Recognition of a barstar family protein by a helical minibinder

A surface that mixes carboxylates with aromatic rings and prolines poses an awkward chemical problem. Covering its nonpolar patches releases water favorably, but covering the charges beside them carries a cost. The target here, a barstar family protein from Bacillales, presented such a surface to a 63-residue minibinder.

Target sequence: MKMLDGILMLQEPYIHLLVGEQESFDEIAEKNSYATNNESEVFLTVIEGNNCITPEHLMKEFAKKLKFPNYFGENWAAFDECINDLDWLDSEKYVLFIRNSDKLLLQNEEFNVFVDILNSAINEWVSGREYDSFPTPPTPFHVVLHCEKENEEKLDSILSNKNINKFEKIQI

Starting binder: MERLNKEEKYEARLKYLKEFVRMVVGDEGLAEEFIKKLEELEKEEIKELHFRVRYFRRRFMGR

Structure prediction before any mutation:
Amino acid sequence: MKMLDGILMLQEPYIHLLVGEQESFDEIAEKNSYATNNESEVFLTVIEGNNCITPEHLMKEFAKKLKFPNYFGENWAAFDECINDLDWLDSEKYVLFIRNSDKLLLQNEEFNVFVDILNSAINEWVSGREYDSFPTPPTPFHVVLHCEKENEEKLDSILSNKNINKFEKIQI
Amino acid sequence: MERLNKEEKYEARLKYLKEFVRMVVGDEGLAEEFIKKLEELEKEEIKELHFRVRYFRRRFMGR
Repeated sequence: MKMLDGILMLQEPYIHLLVGEQESFDEIAEKNSYATNNESEVFLTVIEGNNCITPEHLMKEFAKKLKFPNYFGENWAAFDECINDLDWLDSEKYVLFIRNSDKLLLQNEEFNVFVDILNSAINEWVSGREYDSFPTPPTPFHVVLHCEKENEEKLDSILSNKNINKFEKIQI
Repeated sequence: MERLNKEEKYEARLKYLKEFVRMVVGDEGLAEEFIKKLEELEKEEIKELHFRVRYFRRRFMGR
């Protein structure tokens, strides 16, 4: 099975949708976490979509898993600033696994805000930041989404209707 | 471009903050007083202030 080739590389696609059982997704995430555990330049974490039902819960989950600093205000502008900073992680490559992505902001119209911020962050990390106040070189930033089969059409439709980075879909 | 080390990051943040002070404080003498105060801050305070100024500029000044 050829899956997730290049999630540590500056290579499209940067967004990956894994469709299948949560157990299969968890095994894939654990395999990749183990493979990168002794690489200080790689930061890999797992976000739980069931902990992200509301904007408040989403910001707490991301703050916990991405170790946002104590001065993080729990609002979208501060979230945008933090996801584009990540200086405290001291890493050179990022992989963000999001389990149960179809549950993230499920009954909330702010899902589009989240997607826009995440997609923009991917673009900035991958392209690099040369000016302003804090330059960063082109940096791999990959997002691996998960949903179970019964939610595939819904999530696929939502992602396809956004003007986001090209994504691949993999049955697991 | 190479990644910045810790000291280079501090200097970049400090430079950004100095430029911001000069931009918003018209009086050069007063601006230099504020810049001296910035140079007295701890590195962690500079990181937080840099974050807050960037957040403010993005949100309120149209970046």

All structures and binding changes described here were computational predictions, not observations. Each round altered the best design so far, called the template. The first template was the starting binder, which could not be placed reliably on the target.

Round 1 introduced E48->V in the binder's third helix, which seemed in the model to hurt binding. The edit exchanged a carboxylate for a branched hydrocarbon that favors helices less. Neither version docked convincingly, so no contact could account for the loss, and E48 was kept.

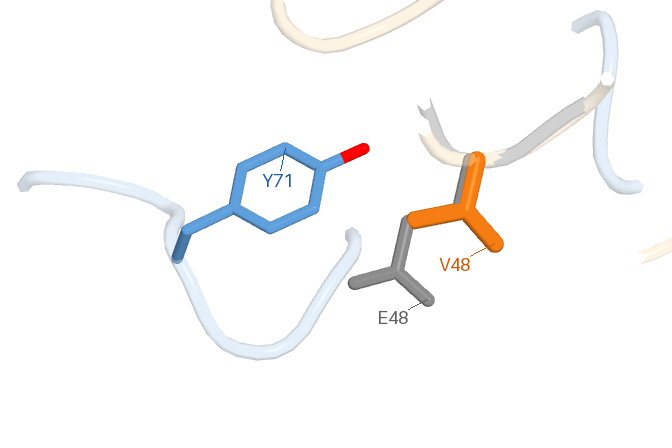
E48->V near target Y71, with the old binder laid onto the new pose, the old side chain gray, the new one orange and target residues blue. Here and below, any dashes link polar atoms that lie close in one sampled model; some don't hold up in repeat predictions, and the text doesn't count them.

Round 2 combined R52->Y and R54->P in the same helix, and predicted affinity diminished. The binding mode remained uncertain. Two positive charges were removed, and proline tends to break a helix, but neither edit could be blamed individually. Both were discarded.

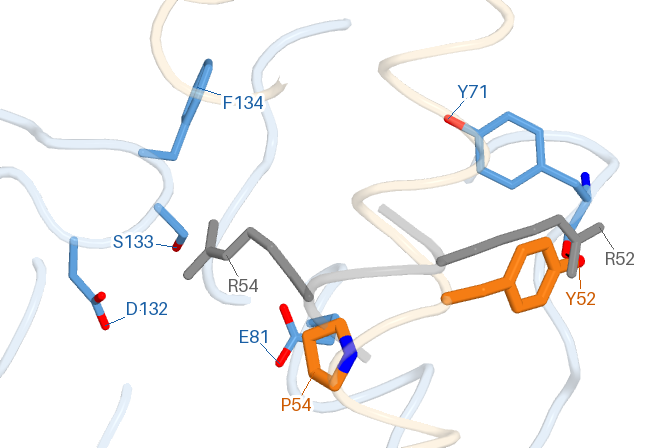
R52->Y and R54->P with target Y71, E81, D132, S133 and F134.

Round 3 tried R54->M, and recognition was predicted to continue essentially unaltered. Methionine offered a long, flexible chain without the charge. With neither design reliably positioned, the comparison said little about the needs of this position, and the template stood.

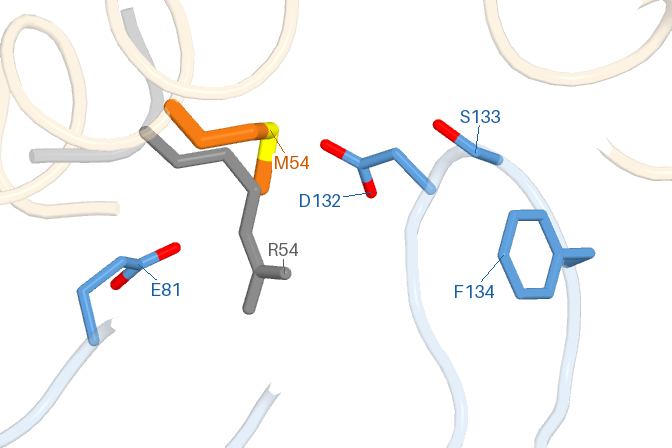
R54->M with target E81, D132, S133 and F134.

Round 4 paired R3->W in the N-terminal loop with R59->M in the third helix, and the pair was predicted to be strongly affinity-enhancing. A well-defined complex emerged. Binder W3 lay against target E92, T136, P137 and T139, while binder M59 covered target A77 and A78. An indole suits a proline ring and methionine suits alanine methyl groups, although this round could not divide the credit. The double variant became the template.

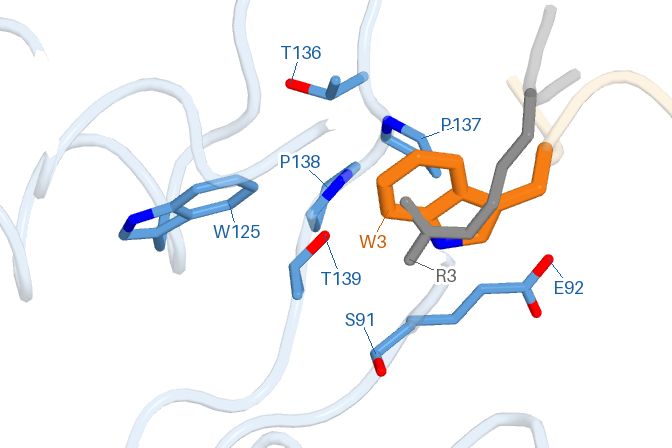
R3->W with target S91, E92, W125 and T136 through T139.

Round 5 made F51->I in the third helix, and the variant was predicted to gain affinity. The phenylalanine had touched target P69, Y71, D85 and W88, whereas isoleucine met D87 and W88. Binder W3 also shifted, leaving target E92 and T139 for E130 and P135. The smaller side chain may have let the helix settle more comfortably beside target W88. The edit was carried forward.

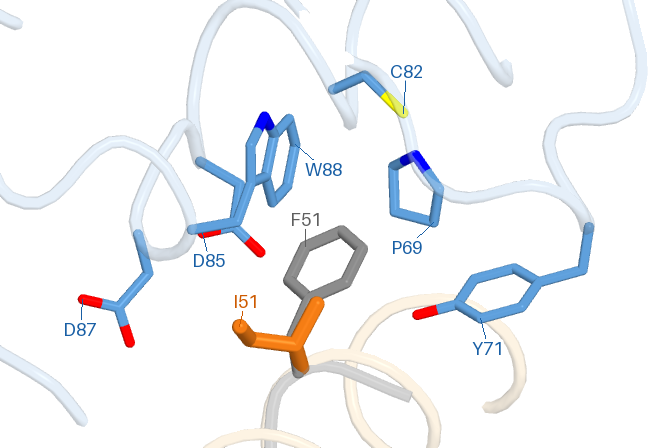
F51->I with target P69, Y71, C82, D85, D87 and W88.

Round 6 placed Y10->F in the first helix, and in the model the binder matched the template. Neither ring made lasting contact with the target, so the hydroxyl apparently mattered little. A new hydrogen bond from binder K47 to the backbone of target D87 brought no net benefit, and Y10 was kept.

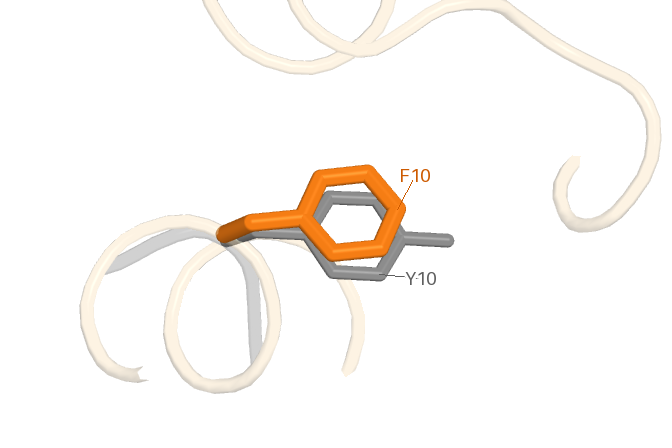
Y10->F, with no target residue close enough to be drawn.

Round 7 introduced I51->W, which seemed in the model to hurt binding severely. Isoleucine had rested against target D87 and W88, but with tryptophan the complex could no longer be placed reliably. The order of isoleucine, then phenylalanine, then tryptophan suggested a site with limited room. I51 stayed.

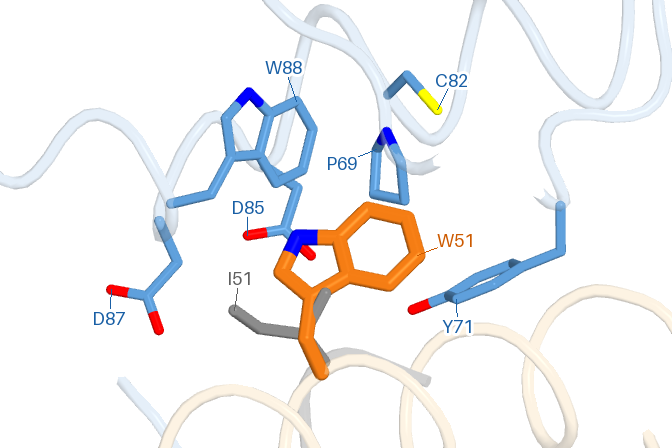
I51->W with target P69, Y71, C82, D85, D87 and W88.

Round 8 made E2->D in the N-terminal loop, and predicted affinity was retained. The edit shortened the side chain while preserving its charge, and neither acid consistently engaged the target. The template was unchanged.

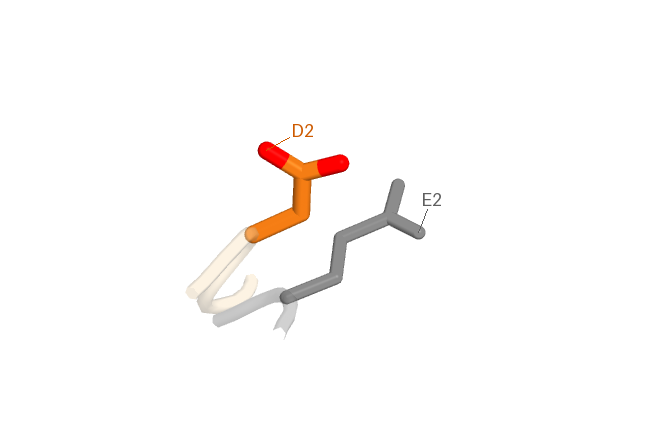
E2->D, with no target residue close enough to be drawn.

Round 9 combined Y55->H and M59->L in the third helix, and recognition was predicted to deteriorate sharply. Binder Y55 had lain among target Y71, A78, E81 and C82 and hydrogen-bonded to the backbone of G73, while binder M59 had touched target A77, A78 and E81. The variant had no dependable binding mode. Histidine lacks the reach of the tyrosine hydroxyl, and leucine is shorter and more branched than methionine, so either could have spoiled the fit. Neither was kept.

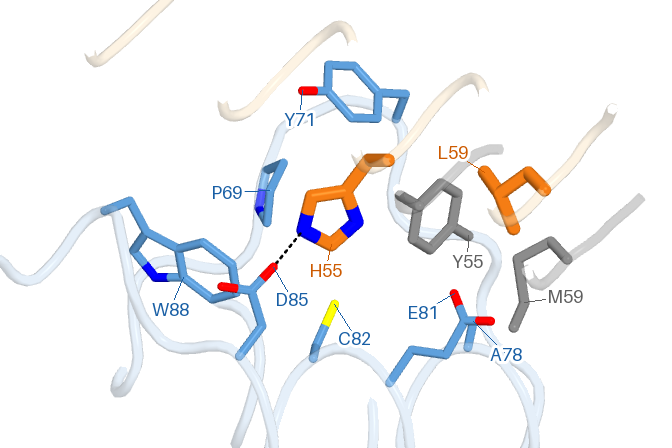
Y55->H and M59->L with target P69, Y71, A78, E81, C82, D85 and W88.

Round 10 applied the reversion W3->R, which was predicted to be affinity-neutral. Tryptophan had spread over target R129, E130 and P135 through P138. Arginine still touched P137 and formed a salt bridge with target E92, while binder M1 moved against target T136 and P137. These contacts plausibly compensated for the lost ring. W3 was retained, but it was evidently not essential to the gain in round 4.

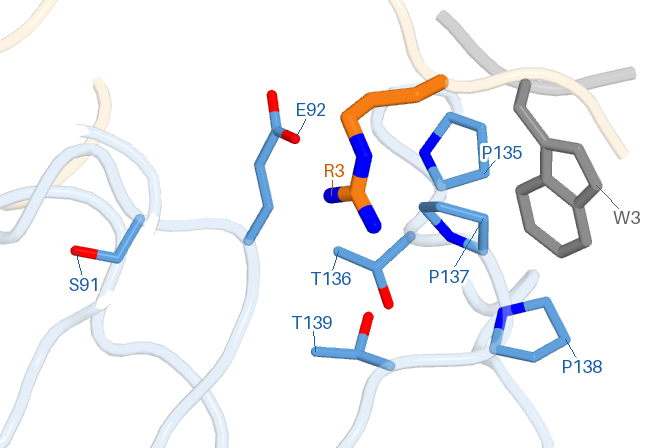
W3->R with target S91, E92 and P135 through T139.

Round 11 made K9->M in the first helix, and the variant was predicted to lose affinity. Both side chains rested against target F134. Elsewhere, binder R54 and R58 lost their salt bridges to target D132, R54 turned to target D85 and F134, and binder L4 left F134. The loss may have reflected this rearrangement or the removal of a positive charge near an acidic surface. K9 stayed.

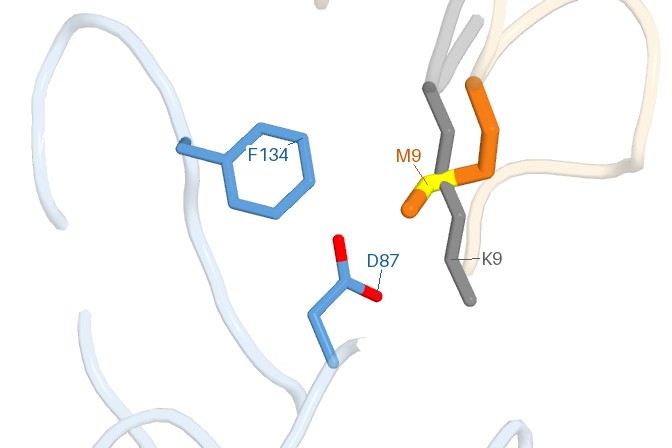
K9->M with target D87 and F134.

Round 12 applied the reversion M59->R, and in the model the binder greatly underperformed the template. Arginine still reached target A77 and A78 but lost contact with E81. That small change hardly explained the size of the effect, and holding a charged group against a nonpolar patch was a likelier cost. Together with round 10, this pointed to methionine as the main source of the gain in round 4. M59 was kept.

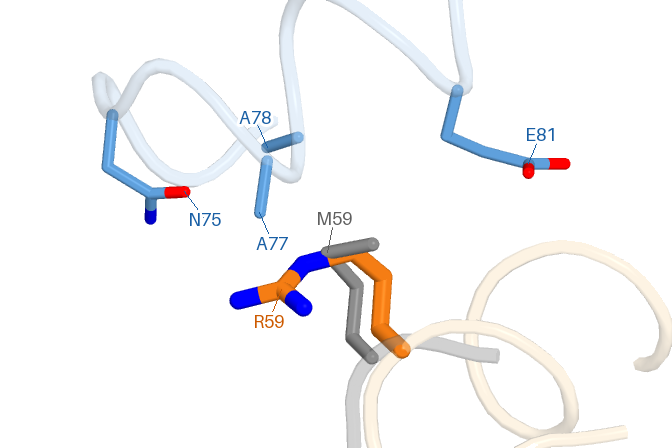
M59->R with target N75, A77, A78 and E81.

Round 13 introduced R13->M in the first helix, which seemed in the model to hurt binding badly. Arginine had formed a salt bridge with target D87 while lying against F134, and without it the docking became uncertain. Methionine could imitate the hydrocarbon stem but not the ion pair, which suggested that the charge mattered. R13 remained.

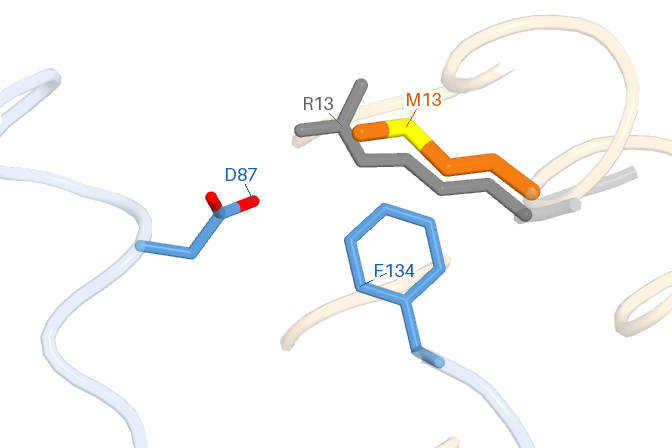
R13->M with target D87 and F134.

Round 14 made R57->K in the third helix, and predicted affinity improved over the template. Neither side chain had a persistent partner on the target. At the N-terminus, binder M1 gained target T136 and P137, while binder W3 exchanged target E130, P135 and P138 for E92. These distant shifts did not clearly explain the improvement. The variant became the template.

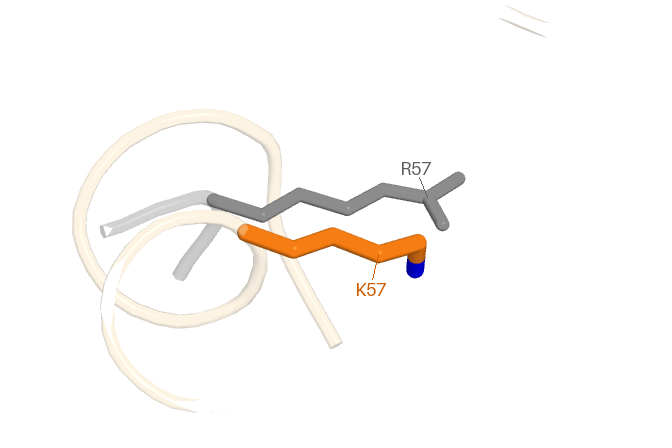
R57->K, with no target residue close enough to be drawn.

Round 15 tried R54->I, and recognition was predicted to deteriorate markedly. The arginine had paired with target D132, and the variant could not be docked convincingly. Losing the salt bridge was a plausible cause, as was placing a beta-branched residue in the helix. Methionine had been tolerated here in round 3, but in a binder with no settled interface to lose. R54 was kept.

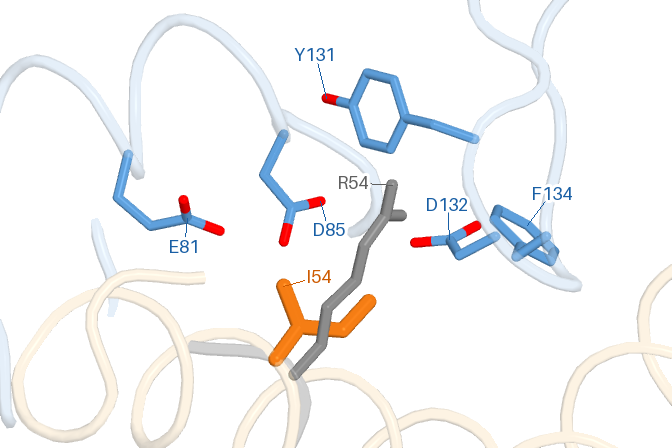
R54->I with target E81, D85, Y131, D132 and F134, the variant laid onto the earlier design's pose.

Round 16 paired Y16->F in the first helix with K43->P in the third, and together they were predicted to be affinity-neutral. Tyrosine had touched target D132, whereas phenylalanine only grazed S133. Binder position 43 made no regular contact in either form, and the proline was apparently accommodated. Neither edit was adopted.

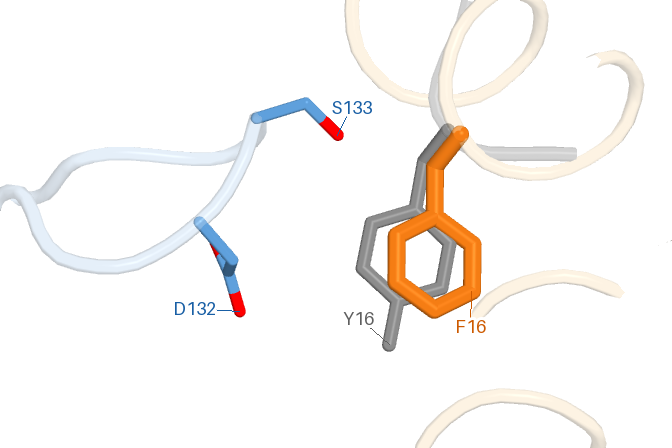
Y16->F with target D132 and S133.

Round 17 combined E2->A and L4->R in the N-terminal loop, and the variant was predicted to lose affinity. Binder E2 and L4 had brushed target P137 and P135, respectively, and their replacements held no contact. Binder M1 also left target P135, T136 and P137. Binder W3 gained target P135, and salt bridges appeared from binder K9 to target D87 and from binder R54 to target E81, but these apparently did not offset the loosened terminus. The edits could not be judged separately, and both were dropped.

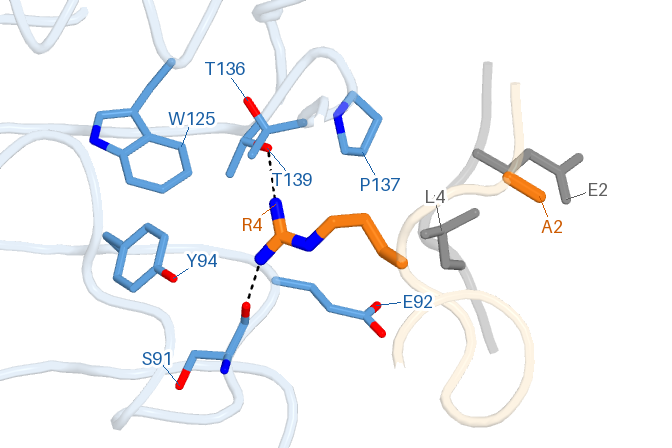
E2->A and L4->R with target S91, E92, Y94, W125, T136, P137 and T139.

The best design was the template from round 14, carrying R3->W, F51->I, R57->K and R59->M. It had a well-defined modelled interface and was predicted to bind far better than the starting binder.

Final binder: MEWLNKEEKYEARLKYLKEFVRMVVGDEGLAEEFIKKLEELEKEEIKELHIRVRYFKRMFMGR

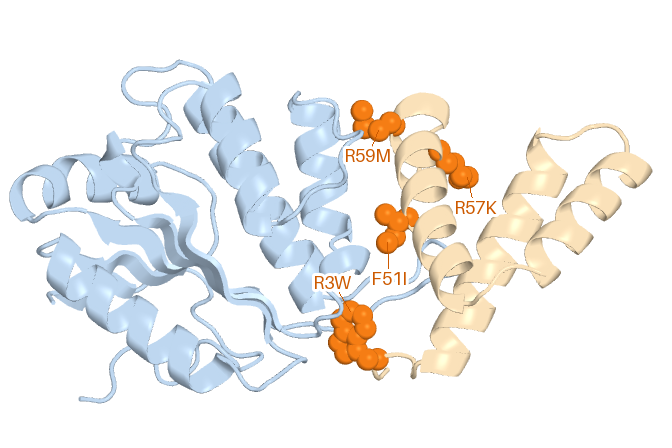
The final complex, with the target pale blue, the binder pale orange and side chains that differ from the start as orange spheres.

The predictions favored a third helix with closely fitted, uncharged side chains: methionine at binder position 59 over target A77 and A78, and compact isoleucine at 51 beside target W88. Binder Y55 lay between them, bonded to the backbone of target G73, although it was never edited alone. Around this core they favored positive charges, notably binder R13 opposite target D87 and binder R54 opposite target D132. Binder R58 paired with target E81 and D132 but went untested. Lysine was preferred to methionine at binder position 9, by target F134, and to arginine at 57 for reasons that remained unclear. The N-terminal loop fared best lying along target P135 to P137, with either tryptophan or arginine at position 3. The changes to avoid, according to the predictions, were a bulky ring at 51, arginine at 59, and nonpolar replacements for the basic residues at 9, 13 and 54 once the interface had formed.